# Substitutions in a minibinder against a tail assembly chaperone

The target was a tail assembly chaperone, or possibly one domain of it.

Target sequence: MTSDEDLEYTLESTTRTFTVVLHNAPATKRPYATMAMLPTRAIITECTGGRSPDVNLHGFLILNGKPTKRTTDERFGDVLNPSERMNHAPDWVRDLVADVLAKADGDE

Starting binder: MSLAEKILSSGKSRKEIIEILKEFLEEAKKSENYVEKLVKDMEEILSDLINMKLSDDDFERDVKYAVEYYELIMDGDGLGLNN

Backbone model:
Amino acid sequence: MTSDEDLEYTLESTTRTFTVVLHNAPATKRPYATMAMLPTRAIITECTGGRSPDVNLHGFLILNGKPTKRTTDERFGDVLNPSERMNHAPDWVRDLVADVLAKADGDE
Amino acid sequence: MSLAEKILSSGKSRKEIIEILKEFLEEAKKSENYVEKLVKDMEEILSDLINMKLSDDDFERDVKYAVEYYELIMDGDGLGLNN
């Protein structure tokens, strides 16, 4: 496009999405009884200018200590925000997100 | 789309959703794949949905859990049950 009148714009935000395969994640507990899930994949979404990254853990329901064939997910919002918000992400989830983002930023 | 997502996006009121879950509970109690622990969890979830003023997020999460337990019981294949 020739530049008689170049289109003027401002980049407002950028979103990055990371799909992470989990090989040895610990089971994630649920509030009712001892049901849990075994995470096998995490989807991390980061938006510049927005909140801390969101994480959606995908995996299999655990019944009586054994993974079932039923898939499920658990979502955590704003996982790197240090405030007392009720995000409740386990420490390993926060550590994973910080590590993935640090690696992505370091490779640039 | 999961069954829980269909129920939650149906436009039904909380009261209507609770009635659907009560029907699921009664079916689960009659299932040949009956699992007492899962049924007790579903009963506890229903009690919270009825008696507590849950946020929309907590309500939707608990509905998701109840439906997942129902599907696990009714499907049978995923249970790892021992008679």

All structures and binding changes here were predicted by a computational model, not measured.

## Step 1: L72V

In the binder's fourth helix, L72 rested against the target's M35, T68 and R70. Bottom line on L72V: improved predicted binding, making this the running best.

Valine only grazed the target's M35, L61, L63 and R70. Elsewhere, binder Y69 reached target Y32 and binder D75 formed a salt bridge with target R70, although binder L38 and E71 lost some packing. The shorter side chain may have let the helix settle more favorably.

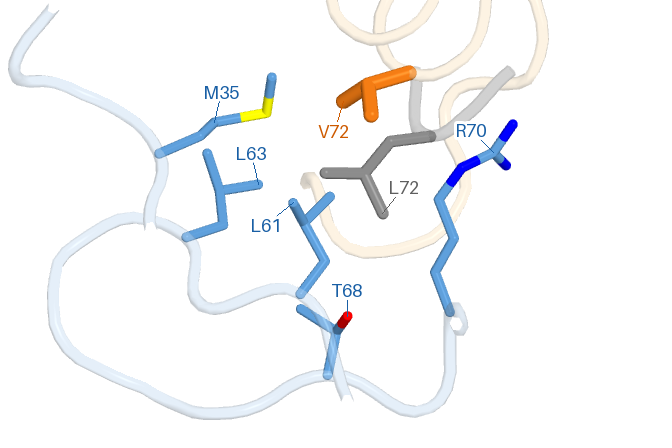
L72V beside target M35, L61, L63, T68 and R70, with the old side chain gray, the new one orange and target residues blue. In every panel, a dashed line is a polar contact in that particular model; a bond that most other predictions lack is treated as absent in the text.

## Step 2: R61Y/E68L

Also in helix 4, R61 brushed the target's E74, R75 and H88, while E68 made a salt bridge with target R30 and a hydrogen bond to target T72. The model suggested that R61Y/E68L left affinity far lower than that of the running best, and the pair was dropped.

The binder could not be placed reliably, so its new contacts were unknown. Leucine cannot replace glutamate's polar bonds, which is a plausible cause, but R61Y could also have contributed.

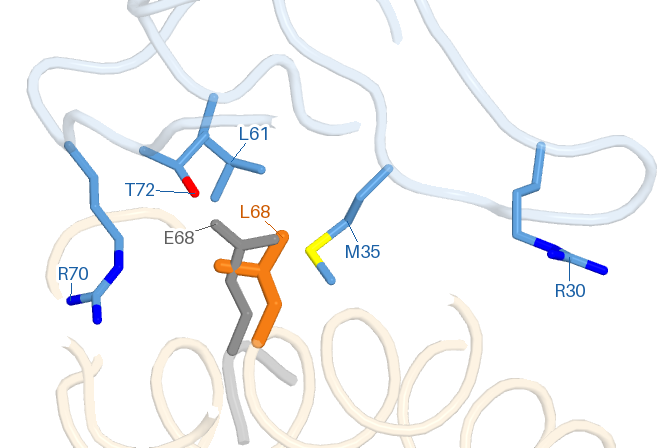
E68L with target R30, M35, L61, R70 and T72.

## Step 3: L79V

L79, in the binder's fifth helix, lay against target L63. L79V left the design a stronger binder in the prediction and joined L72V in the running best.

Valine itself made no lasting contact. Instead, binder V72 and L81 packed against target L63, and binder D77 paired with target R70, while binder D62 lost its packing on target Y32. Trimming the leucine probably made room for its neighbors.

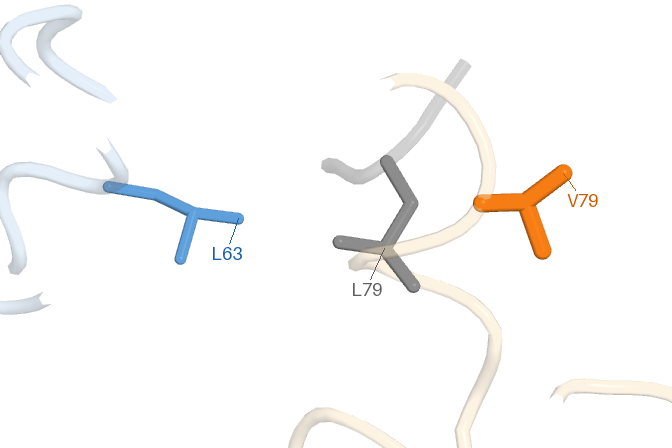
L79V with target L63.

## Step 4: Y69F

Binder Y69, in helix 4, hydrogen-bonded to the backbone of target Y32 and packed against target Y32, T34 and M35. Y69F weakened predicted binding and was not kept.

Phenylalanine still met the target's Y32 and M35, but the hydrogen bond and the T34 contact were gone. Since the two side chains differ only by a hydroxyl, that group probably anchored the ring to the target's loop.

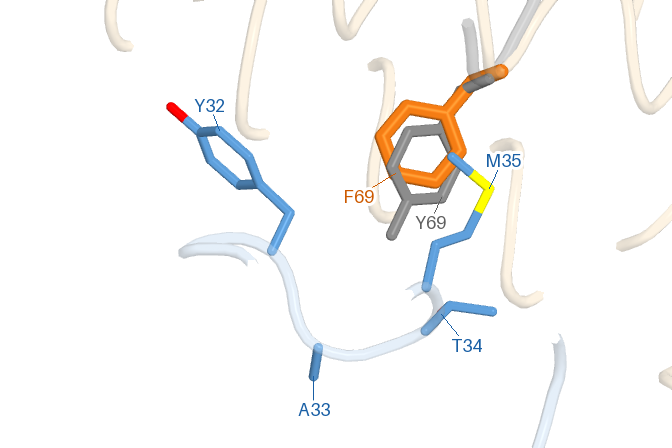
Y69F with target Y32, A33, T34 and M35.

## Step 5: Y65N

One helical turn earlier, binder Y65 lay across the target's R30, P31, Y32 and E74, and hydrogen-bonded to that glutamate. Bottom line on Y65N: poorer predicted binding, so the tyrosine stayed.

Asparagine only skimmed target R30 and Y32, and binder V72 came away from target M35. A small amide apparently could neither cover this surface nor reach target E74.

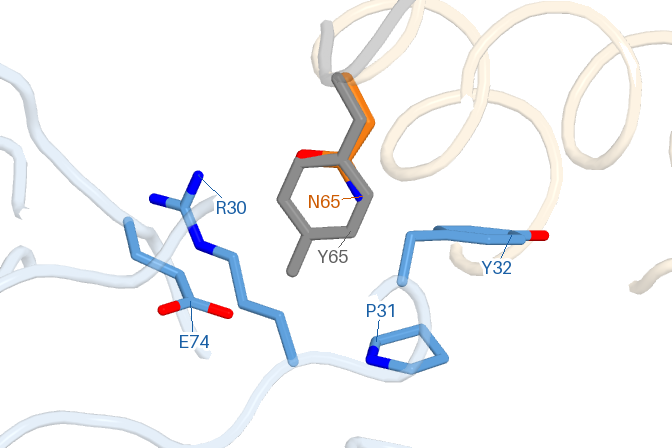
Y65N with target R30, P31, Y32 and E74.

## Step 6: D57G

D57, early in the binder's helix 4, had just a glancing contact with target R51. The model suggested that D57G left affinity about where it was, and the running best did not change.

Glycine made no regular contact with the target. Despite the opposite charges, the aspartate and arginine were probably too loosely associated to matter.

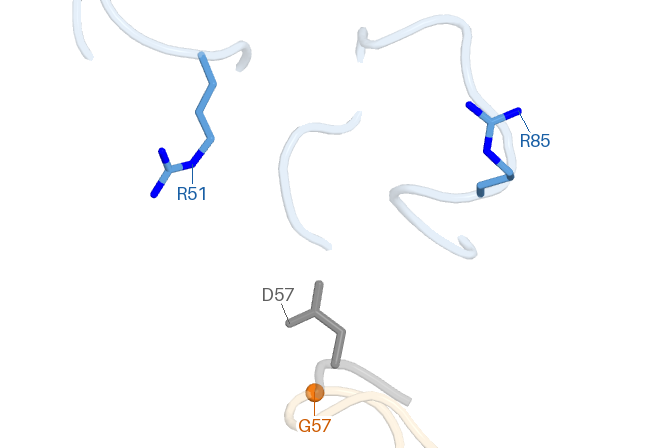
D57G with target R51 and R85.

## Step 7: K37Q

K37, in the binder's third helix, donated a hydrogen bond to target N64. K37Q left the design a roughly equal binder by prediction and was not carried forward.

Glutamine hydrogen-bonded to both T34 and N64 of the target and packed against the threonine. Either long polar side chain seemed adequate here, and the added contacts brought no clear gain.

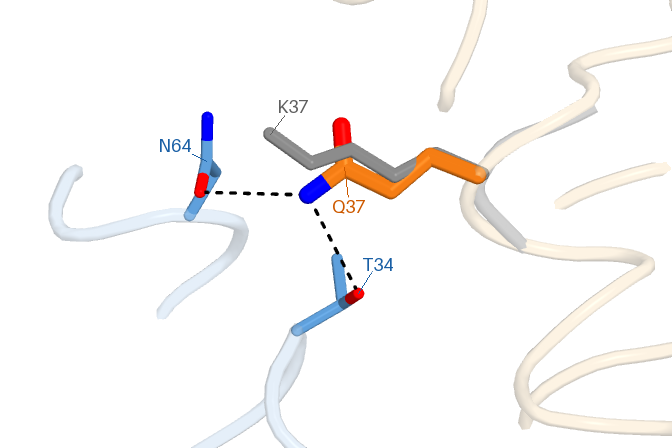
K37Q with target T34 and N64.

## Step 8: I45K/Y69L

Binder I45, in helix 3, packed against target Y32, while binder Y69 bonded to that residue's backbone and touched target Y32, T34 and M35. I45K/Y69L weakened modelled binding, and both were discarded.

Lysine made only faint contact with target P31 and Y32. Leucine kept packing on target Y32 and M35 but, like phenylalanine, lacked the hydrogen bond. Binder L38, D41 and E44 also lost contacts with the same loop. Either substitution could have been responsible.

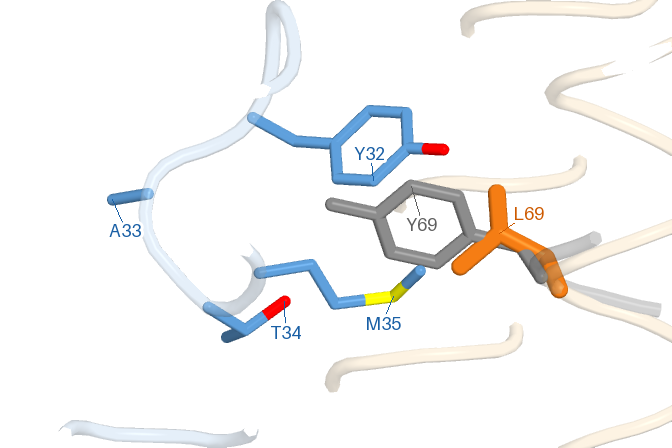
Y69L with target Y32, A33, T34 and M35.

## Step 9: Y69T/E71Q

This step again replaced binder Y69, with its contacts to target Y32, T34 and M35, along with binder E71, which formed a salt bridge with target R70. Bottom line on Y69T/E71Q: poorer computed binding, leaving the running best in place.

Threonine scarcely reached target M35, and glutamine only brushed target R70. Threonine has a hydroxyl, but presumably on too short a side chain to stand in for tyrosine's. This pair alone could not show which loss mattered.

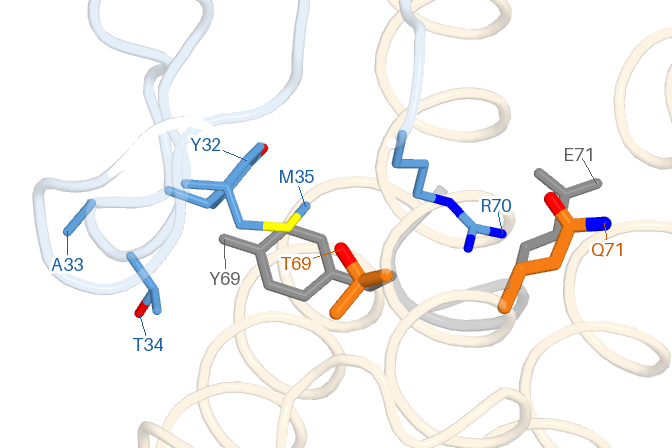
Y69T/E71Q with target Y32, A33, T34, M35 and R70.

## Step 10: E71Q

Here binder E71, the helix 4 partner of target R70, was replaced on its own. The model suggested that E71Q left affinity essentially unchanged, and it was not adopted.

The salt bridge again gave way to a light touch. It may have been dispensable because binder D75 and D77 also paired with that arginine. This pointed to Y69T as the likely cause of the decline in step 9.

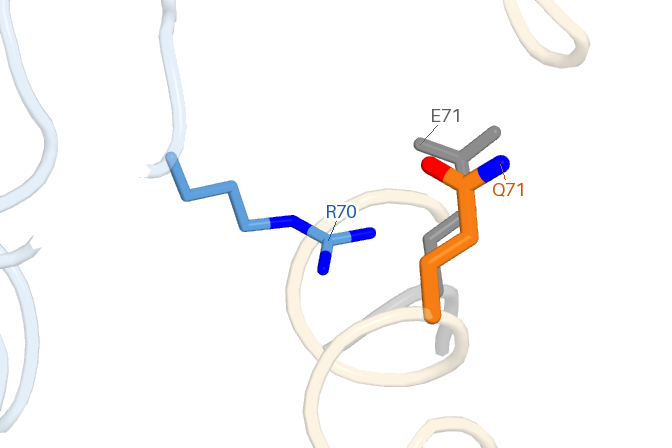
E71Q with target R70.

## Step 11: D41S

D41, in the binder's helix 3, packed against target Y32 and hydrogen-bonded to both the backbone and side chain of target T34. D41S left the design a weaker predicted binder and was set aside.

Serine made neither bond and hardly met target Y32. Binder L38 shifted from target T34 to M35, and binder Y65 and V72 lost some packing. The carboxylate probably held the target's loop in a way serine could not.

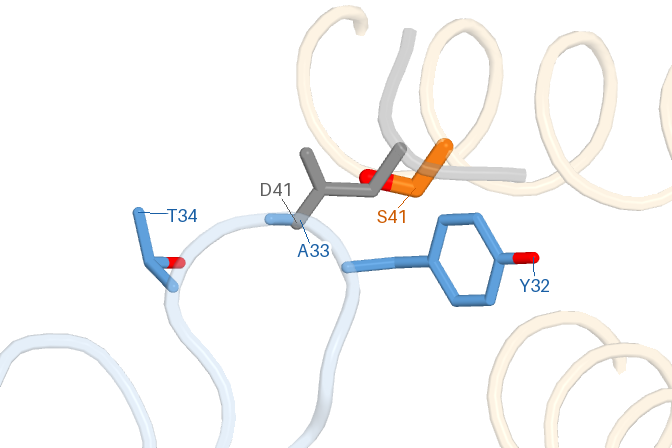
D41S with target Y32, A33 and T34.

## Step 12: Y65P

Binder Y65, which spanned the target's R30, P31, Y32 and E74, was now changed to proline. Y65P greatly weakened predicted binding and was dropped.

All of the ring's contacts vanished, leaving a slight touch on target M35, and binder Y69 and V72 lost packing too. Proline also lacks the backbone NH that a helix relies on, which may explain why it fared worse than asparagine.

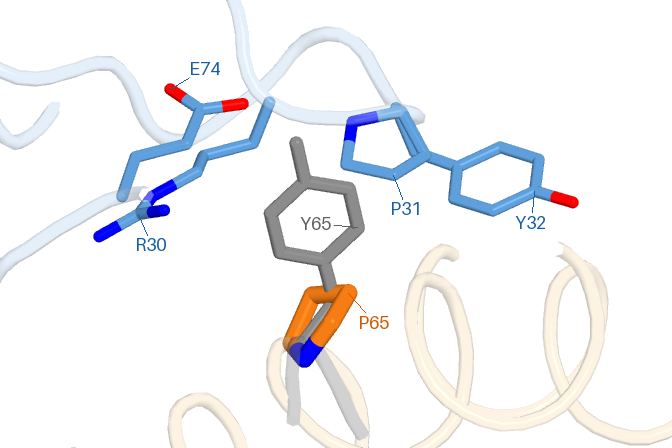
Y65P with target R30, P31, Y32 and E74.

## Step 13: D48N/E68L

Binder D48, in helix 3, hydrogen-bonded to target Y32. Binder E68 paired with target R30, bonded to target T72 and lay against target M35. Bottom line on D48N/E68L: much poorer predicted binding, so neither was kept.

Asparagine only grazed target Y32, and leucine retained just the M35 contact. Binder D62 also lost its bond to target Y32, while binder R61 ended up near the like-charged target R30. Removing acids from around that arginine and tyrosine was probably costly. Both pairs containing E68L fared badly, though it was never tested alone.

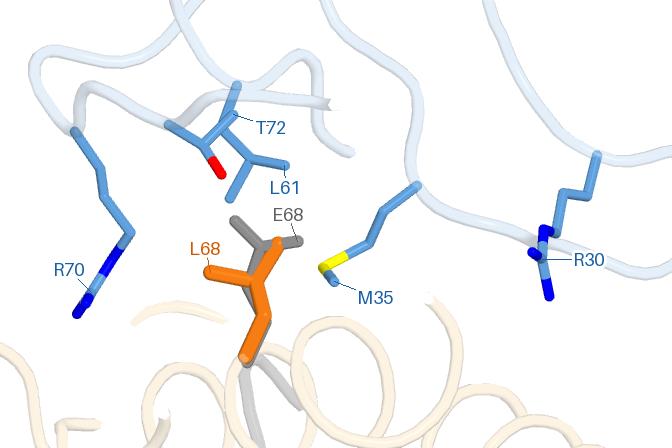
E68L with target R30, M35, L61, R70 and T72.

## Step 14: I45M

Binder I45, the helix 3 residue resting on target Y32, was replaced by itself this time. The model suggested that I45M left affinity lower than before, and the isoleucine stayed.

Methionine still packed on target Y32, but binder D62 lost its hydrogen bond to that residue, binder Y69 lost its packing there, and binder V72 left target L63. Compact, branched isoleucine may have seated the ring better than a long, flexible chain such as methionine or lysine.

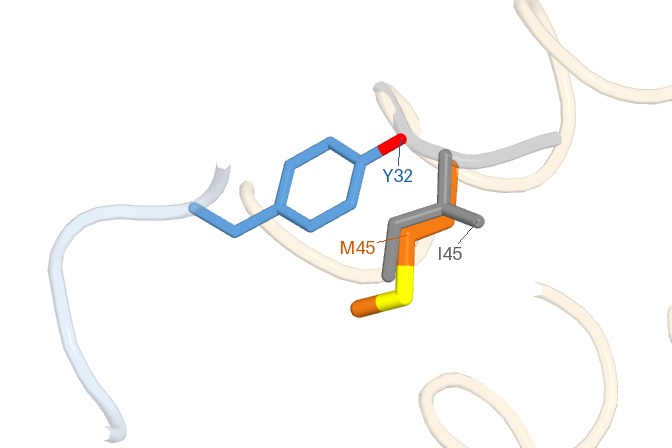
I45M with target Y32.

## Step 15: Y65L

Leucine was tried in place of binder Y65, whose ring touched target R30, P31 and Y32 and whose hydroxyl bonded to target E74. Y65L left the design a weaker binder in the model and was not retained.

Leucine packed on target R30 and Y32 but missed P31 and E74, and binder Y69 lost its packing on target Y32. As with the other replacements here, tyrosine's combination of a broad ring and a polar tip seemed to be what was missing.

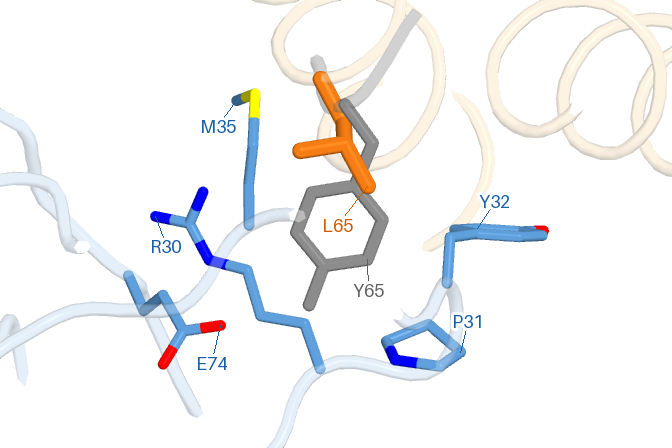
Y65L with target R30, P31, Y32, M35 and E74.

## Step 16: V79E/G80Y

Neither V79 nor G80, in the binder's helix 5, was in consistent contact with the target. V79E/G80Y strengthened predicted binding, and both entered the running best.

Glutamate stayed clear of the target, whereas tyrosine hydrogen-bonded to the backbone of target L63 and packed against target L63 and K66. Binder D48 and D62 also gained packing on target Y32. The new ring offered the most direct explanation, but the substitutions were not separated, so the credit belonged to the pair.

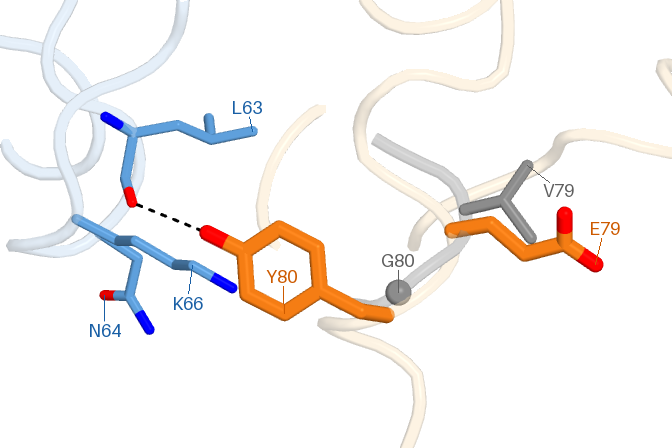
V79E/G80Y with target L63, N64 and K66.

## Step 17: K40S

K40, in the binder's helix 3, had no persistent contact with the target. Bottom line on K40S: much poorer predicted binding, so the lysine remained.

Serine did not engage the target either. Binder K37 lost packing on target T34, binder Y69 gained it, and binder D48 lost packing on target Y32. These small shifts did not explain so large a drop. Serine's lower helix propensity was one possible cause.

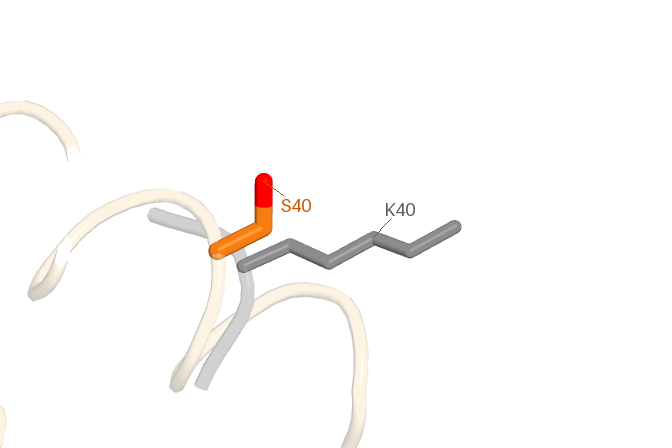
K40S, with no target residue close enough to be drawn.

## Step 18: D41M/G78V

Binder D41 packed on target Y32 and hydrogen-bonded to the backbone of target A33 and T34, as well as the threonine's side chain. Binder G78, in helix 5, lightly touched target L63. The model suggested that D41M/G78V left affinity far lower than before, and the pair was discarded.

Methionine only brushed target T34, and binder L38, E44 and D48 lost packing along that loop. Valine packed against target L63 and T68, and binder E79 reached target K69. Losing the aspartate's hydrogen bonds was a likely cause, as with D41S, although replacing a flexible glycine may also have hurt.

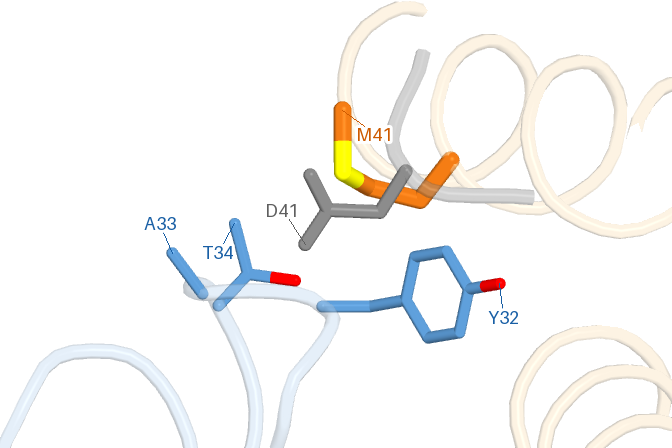
D41M with target Y32, A33 and T34.

## Step 19: D48I

Binder D48, in helix 3, both hydrogen-bonded to target Y32 and packed against it. D48I left the design a far weaker predicted binder and was not kept.

Isoleucine preserved the packing but not the bond. Binder D41 also lost its hydrogen bond to the backbone of target A33, and binder D58 lost its bond to target H88. Asparagine had missed the bond to target Y32 too, suggesting that this site suited a charged acceptor.

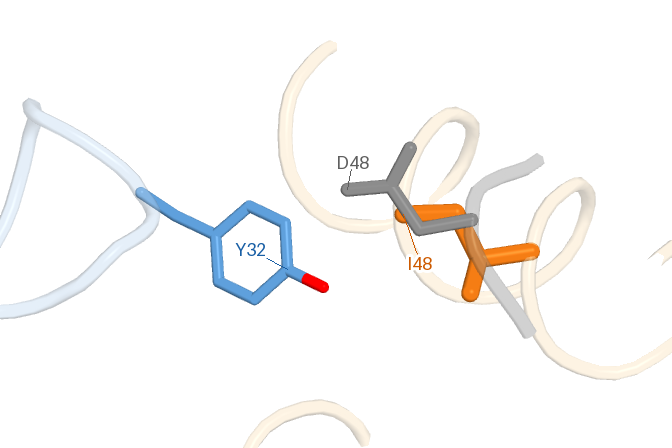
D48I with target Y32.

## What this target wants from a binder

The best design overall came from step 16 and carried L72V/L79E/G80Y relative to the start. Its predicted binding was far better than the starting design's, and its interface was modelled with confidence.

Final binder: MSLAEKILSSGKSRKEIIEILKEFLEEAKKSENYVEKLVKDMEEILSDLINMKLSDDDFERDVKYAVEYYEVIMDGDGEYLNN

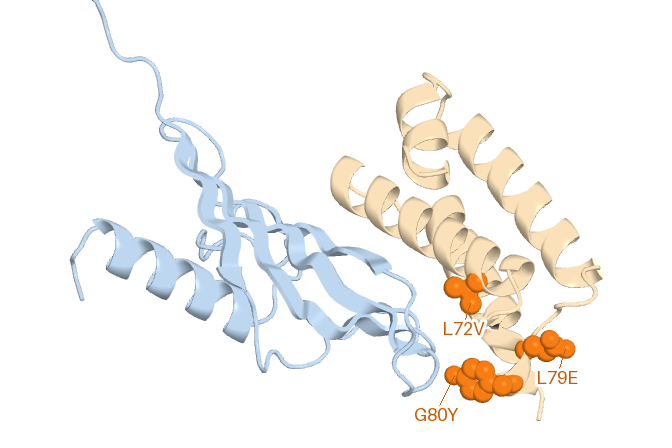
The whole final complex, with the target pale blue, the binder pale orange and side chains that differ from the start as orange spheres.

The predictions favored a binder that surrounded the target's Y32 and its loop. In binder helix 3, that meant aspartate at 41 to bond with the loop's backbone, branched isoleucine at 45 against the ring, and aspartate at 48 as a hydrogen-bond acceptor. In helix 4, it meant tyrosines at 65 and 69, each supplying both a ring and a far-reaching hydroxyl. Glutamate at 68, facing target R30 and T72, also looked worth keeping, though that evidence came only from paired substitutions.

Around the target's M35 and L63, the model preferred valine to leucine at binder positions 72 and 79, and then favored glutamate at 79 together with tyrosine at 80. Binder positions 37, 57 and 71 each tolerated the substitution tried.

The predictions argued against trading the interface's aspartates at 41 and 48 for neutral side chains, shrinking the tyrosines at 65 and 69, or putting proline at 65. They also disfavored serine at 40, a reminder that a residue making no contact is not necessarily free to change.